The target was the toxin YoeB from Candidatus Gottesmanbacteria.

Target sequence: MPYIRLRPSFTRQLRKFTKKNIDKKEAVKEALRRFSLDPDYPSLHLEKLSGQKMWTMRIDSSNRLFFVWSDEGDAAIFFYVGSHDAYRIAK

Starting minibinder sequence: ELTLAEKFLNAAQLEAIFSLLDADDDDDDDDESLLERLFDSMKDFIKDQIKKIKKDPDTDKELYKPARQAYYLFDNNGLAISFFFDKN

Co-folded model of the target and the binder:
């Protein structure tokens, strides 16, 4: 069961992403619960982005949580929520 | 494998995150204020779990010591912040 770490702005991003949207709140909660129990659970669709250290996990049809593993491999450090295209544009 | 104290810490972290998502308040919190809210929620959750273990005759008394250990780790505060939040 990995630890979950948050980069400083991620909590604020998560609140904006889920504000007044019950479906997004439940999608994020379910994804984090499944991840904390078993990060290899197939429905999460964990994907390492090619040529990068970052990973994504699916929260719904359009949206993902983005994280990197800590150096020790025991914590997932979350830094972005949204679609893959939105991340590329915001970069 | 996580110890029982580490399991209490993980449960407290998830509960704090979920409570923050459910709040829907209009507060314009900065990152430091949100961190304090998460820290306070985790501390309260662990304290509540210790009270339940102590008061409930059906609970496994072996859970009391791990729950107290989780609280001590968390209440010594500067370490708990670095444990749950990446500064980079």
């Amino acid at each position: 069961m990995p630890y979950i770490r948050l980069r400083p702005s991620f909590t604020r991003q998560l609140r904006k992403f889920t504000k007044k949207n019950i479906d997004k709140k439940e999608a994020v909660k379910e994804a984090l619960r499944r991840f904390s129990l078993d990060p290899d659970y197939p429905s999460l669709h964990l994907e390492k982005l090619s040529g990068q250290k970052m990973w994504t996990m699916r929260i719904d049809s359009s949206n993902r949580l983005f994280f990197v593993w800590s150096d020790e491999g025991d914590a997932a450090i979350f830094f972005y929520v949204g679609s893959h295209d939105a991340y590329r544009i915001a970069k | 494998e996580l110890t029982l104290a580490e399991k209490f810490l993980n449960a407290a972290q998830l509960e704090a995150i979920f409570s923050l998502l459910d709040a829907d308040d209009d507060d314009d919190d900065d990152d430091e204020s949100l961190l304090e809210r998460l820290f306070d929620s985790m501390k309260d959750f662990i304290k509540d779990q210790i009270k339940k273990i102590k008061k409930d005759p059906d609970t496994d008394k072996e859970l009391y010591k791990p729950a107290r250990q989780a609280y001590y780790l968390f209440d010594n505060n500067g370490l708990a912040i670095s444990f749950f939040f990446d500064k980079n």

All structures and outcomes described here were computed from predictions of the binding interface, not measured.

The first step was I17Y/D86Q. Binder I17, in helix 1, grazed target L14 and L32, while D86, in the tail, had a backbone hydrogen bond to target L6, a salt bridge to R7 and contact with I77. The pair was predicted to be deleterious. Y17 reached target L6, L14 and T11, but the pose shifted and Q86 left the interface, perhaps because the tyrosine needed more room.

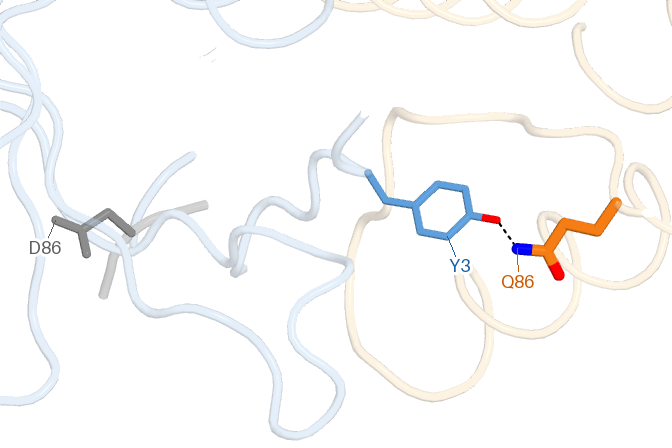
D86Q with target Y3, the old binder laid onto the new pose (old side chain gray, new orange, target blue). The close-ups each come from a single predicted structure, whose polar contacts are dashed; the text counts only contacts that most of the models share.

In D24S/D26A/F85L/D86E, binder loop residues D24 and D26 had formed salt bridges with target K25 and K19, and F85 and D86 had held target L6. This variant came out behind the starting design in the prediction. Both bridges disappeared, L85 only brushed target L6, and E86 retained just target I77, suggesting that loop and tail had both loosened.

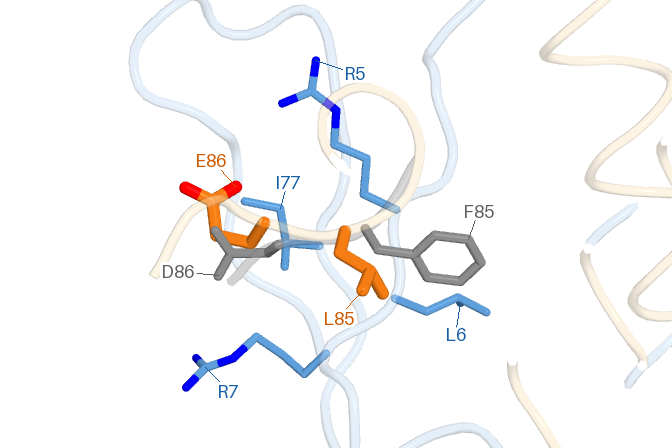
D86E and F85L beside target R5, L6, R7 and I77.

N10I/L35M replaced a helix 1 asparagine lying loosely against target M1, P2 and Y3, and a helix 2 leucine with no stable target contact. The step was predicted to be beneficial, and the variant became the incumbent. I10 settled against target M1 and Y3, while M35 found no steady partner. A better nonpolar fit at position 10 was the likely reason, though it was not isolated.

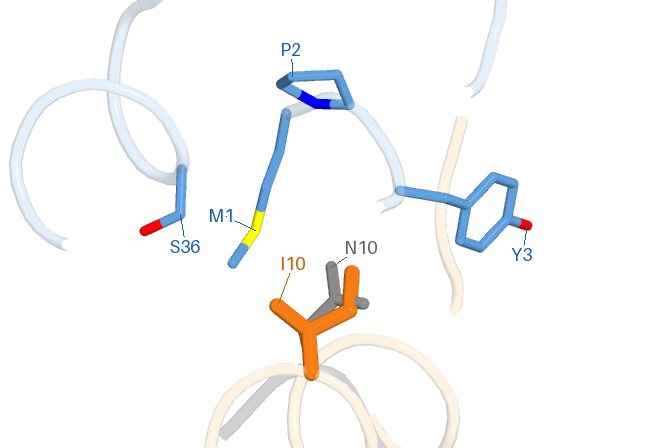
N10I with target M1, P2, Y3 and S36.

Next came L2V/L20F/L21E/D31E. Binder L2, near the N terminus, touched target M1 and Y3. In helix 1, L20 met target R15 and L21 met target L14 and R15, while D31 in helix 2 paired with target R12. The changes were computed to be strongly unfavorable. No reliable binding mode emerged, plausibly because E21 brought a charge to a nonpolar patch.

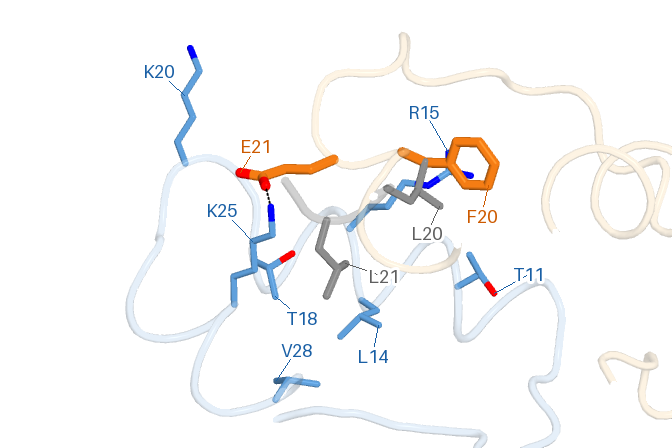
L21E and L20F near target L14, R15, K25 and V28.

L21Y/F84W/D86Y/N88D altered the same leucine, both backbone partners of target L6 (F84 in helix 4, and D86), and the terminal N88, which skimmed target P8. The variant was predicted to bind far more weakly. It could not be placed with confidence, so crowding by the larger rings remained a conjecture.

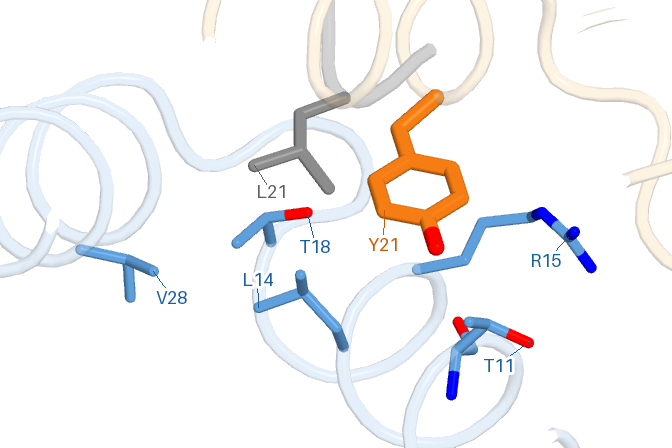
L21Y among target T11, L14, R15, T18 and V28.

Before I17M/D25E/L38S/S82A, binder I17 lightly touched target L6, L14 and L32, and loop residue D25 paired with target R15. L38 in helix 2 rested on target T11, and S82 in helix 4 grazed target R5. This step was expected to hurt badly. The pose became uncertain, leaving no contacts to explain why.

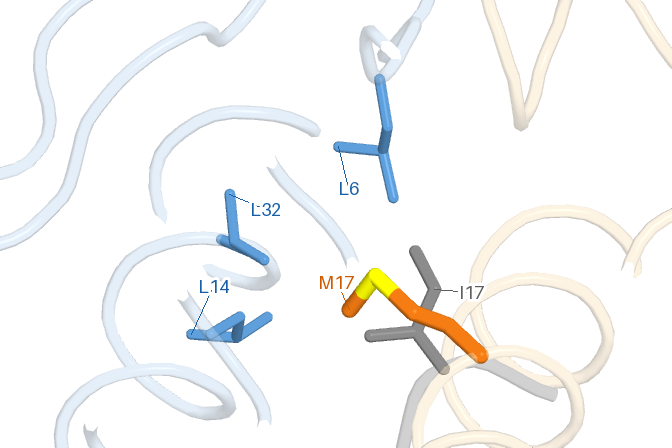
I17M with target L6, L14 and L32.

K7R/D30S/F39T/F84L changed a helix 1 lysine touching target M1, loop and helix 2 residues without steady target contacts, and F84, backbone-bonded to target L6. It came out ahead in the prediction and was carried forward. L84 kept the backbone bond, binder R7 only brushed target M1, and the backbones of binder L20 and A23 gained hydrogen bonds to target R15. The benefit may have been indirect and could not be assigned to one change.

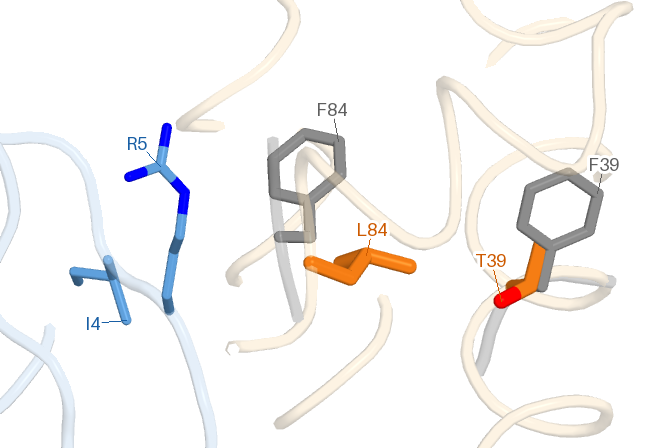
F84L and F39T with target I4 and R5.

In L2F/F18M/R37L/D86E, L2 had touched target M1 and Y3, and F18 in helix 1 had covered target K29, L32 and R33. R37 in helix 2 sat near the like charge of target R15, and D86 held target L6 and I77. The combination was computed to be unfavorable. E86 kept those contacts and the charge conflict vanished, but F2 lost target M1 and M18 lost target L32, possibly outweighing that relief.

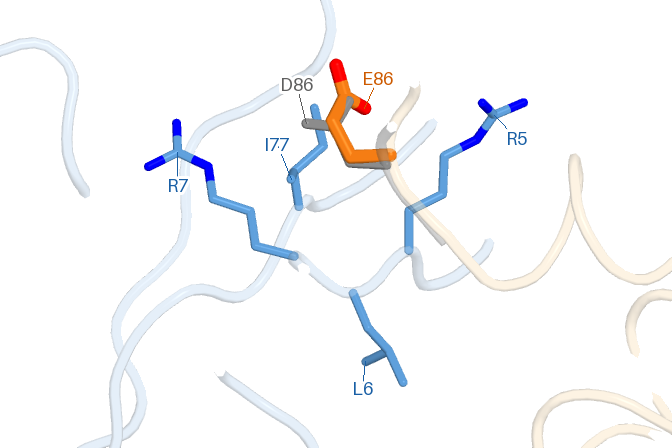
D86E beside target R5, L6, R7 and I77.

D27A/D31E/R37I/F83Q involved two neighbors of target R15 (loop residue D27, and R37), the partner of target R12 (D31), and a helix 4 ring lying on target Y3 (F83). The prediction put it behind the incumbent. E31 lost the salt bridge and Q83 made only glancing contacts, either of which could have contributed.

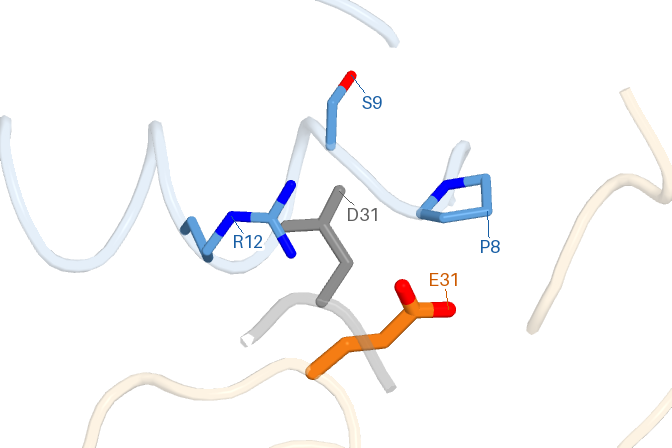
D31E with target P8, S9 and R12.

L21I/L34F exchanged a leucine contacting target L14, R15 and V28, and another in helix 2 lying across target T11, R12 and R15. Weaker binding was predicted. I21 added target T18 and K29 but left R15, and F34 lost target T11. Both replacements were nonpolar, so shape probably mattered.

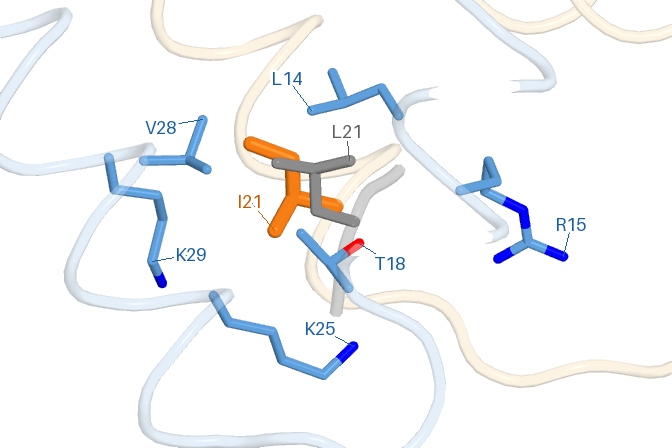
L21I among target L14, R15, T18, V28 and K29.

In D24W/D27Y/R37E/D86T, D24 had engaged target K20 and K25, D27 and R37 had neighbored target R15, and D86 had held target L6 and I77. The step was predicted to be highly deleterious. No dependable pose remained, perhaps because bulky aromatics suited this basic surface less well than aspartates.

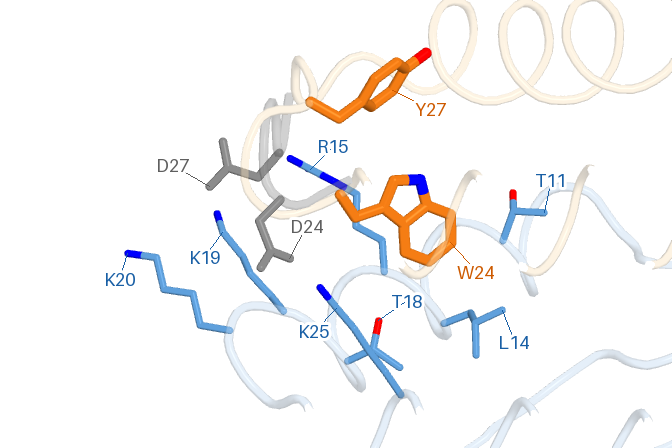
D24W and D27Y near target R15, K19, K20 and K25.

F18R/D26N/D27N/F85L replaced the ring over target K29, L32 and R33, two aspartates grazing target K19 and R15, and the ring on target L6. It fell far behind in the prediction. N26 hydrogen-bonded to target K19, but R18 kept only target K29 and L85 scarcely reached target L6. Poorer packing and a less negative charge facing a basic surface were plausible causes.

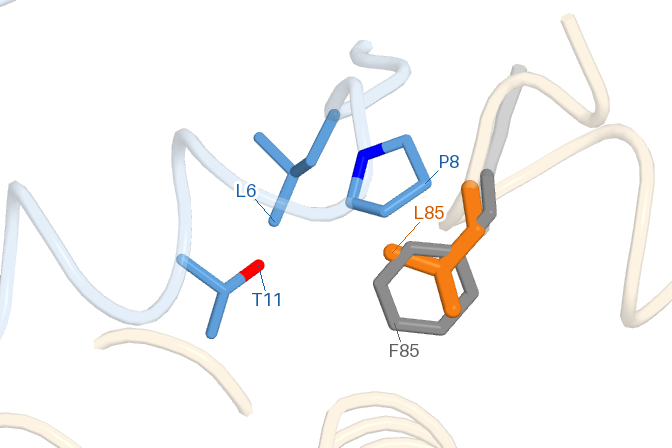
F85L with target L6, P8 and T11.

D24S/D31E/L34I/F83M changed, in order, the binder's partners for target K20 and K25, for P8 and R12, for T11, R12 and R15, and for Y3. These changes were expected to hurt. M83 still met target Y3, but the salt bridges to target K25 and R12 were gone and I34 no longer reached target R15, losses that probably contributed.

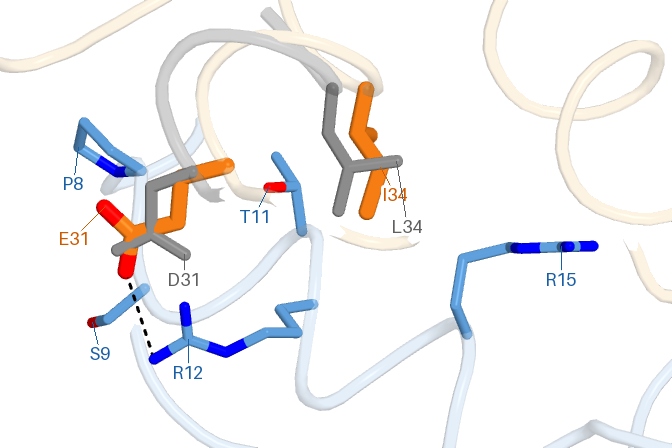
D31E and L34I beside target P8, T11, R12 and R15.

F18A/D31E removed the ring on target K29, L32 and R33 and lengthened the acid paired with target R12. The result was predicted to be about neutral, and the incumbent stayed. A18 kept target K29, binder I17 picked up target L32, and E31 lay against target P8, S9 and R12 without a salt bridge. Unless the changes offset each other, neither ring nor bridge was essential, so their loss was unlikely to explain the earlier setbacks alone.

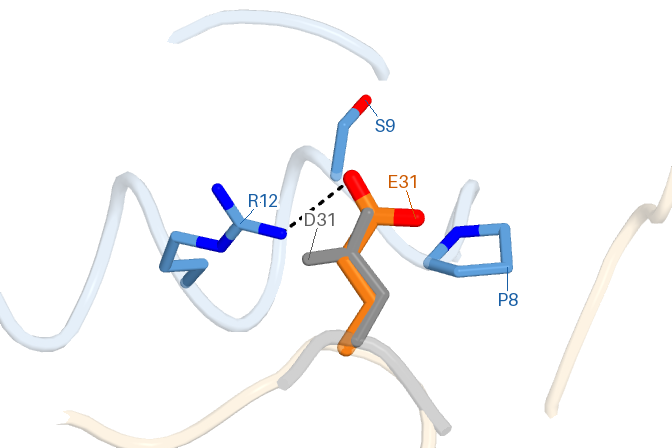
D31E alongside target P8, S9 and R12.

Before L2V/R7E/L14M/L21N, binder L2 and, faintly, R7 touched target M1. Binder L14 in helix 1 skimmed target I4, L32, R33 and S36, and L21 rested on target L14, R15 and V28. The variant was computed to be much less favorable. Its placement was unreliable, consistent with a need for an aliphatic residue at position 21, although that position was never changed alone.

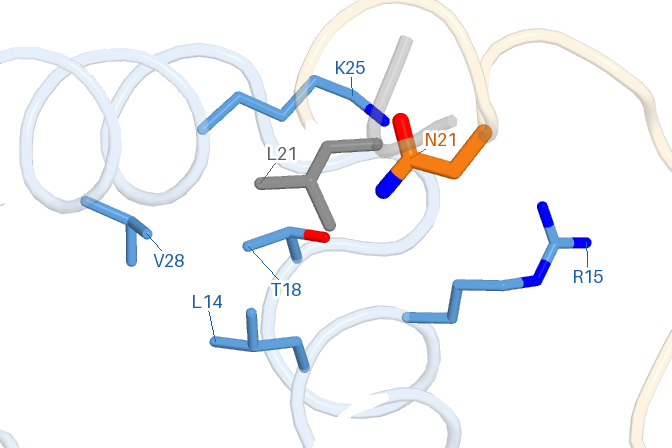
L21N, laid onto the earlier design's pose, with target L14, R15, K25 and V28.

Q13T/L38M/L79F/F83Y altered a helix 1 glutamine hydrogen-bonded to the backbone of target I4, a leucine grazing target L6, a helix 4 leucine without steady target contact, and the ring on target Y3. The variant was predicted to bind more tightly and replaced the incumbent. T13 lost the hydrogen bond but stayed against target I4, joined by binder L14, and M38 closed onto target L6. F79 found no stable partner and Y83 touched only lightly. Added nonpolar packing may have explained the gain.

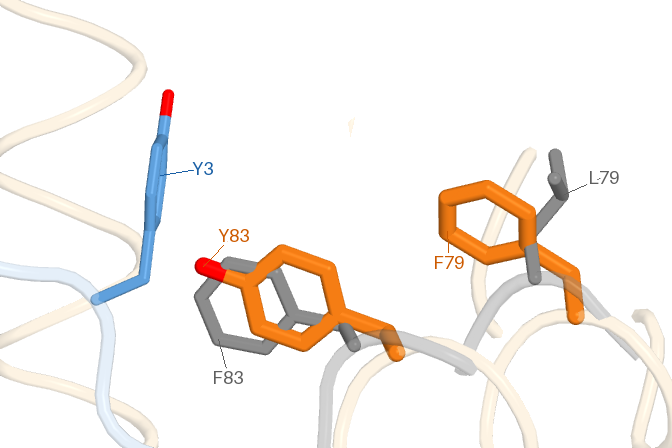
F83Y and L79F with target Y3.

This was the best design overall, carrying K7R/N10I/Q13T/D30S/L35M/L38M/F39T/L79F/F83Y/F84L. It came out far ahead of the start in the prediction, with a confidently modelled interface.

Final sequence: ELTLAERFLIAATLEAIFSLLDADDDDDDSDESLMERMTDSMKDFIKDQIKKIKKDPDTDKELYKPARQAYYLFDNNGFAISYLFDKN

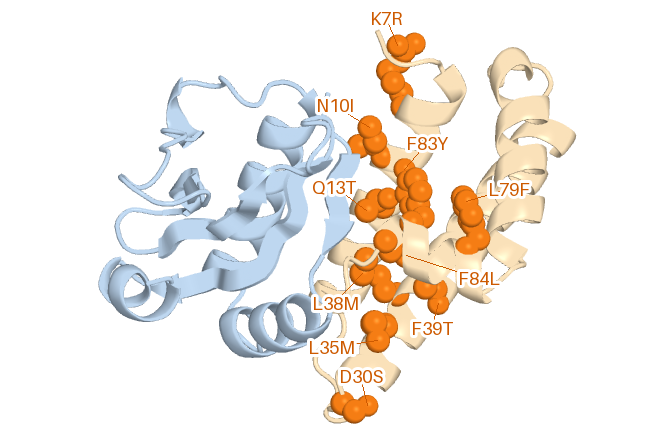
The final complex, with the target pale blue, the binder pale orange and side chains differing from the start as orange spheres.

The predictions, all drawn from combined changes, favored nonpolar cover for target M1, Y3, I4 and L6, supplied by binder L2, I10, L14, I17, M38 and F85. They favored leucine at binder position 21, against target L14 and V28, and at position 34, across target T11, R12 and R15. They also favored aspartates at binder positions 24 to 26, facing target K25, R15 and K19, and backbone hydrogen bonds from binder L84 and D86 to target L6. Binder positions 18, 31 and 83 tolerated some variation, and no variant that removed the like charge at binder R37 came out ahead. The changes to avoid, by these predictions, were polar or aromatic residues at binder position 21, loss of the loop's acids, a smaller side chain in place of F85, and replacement of D86.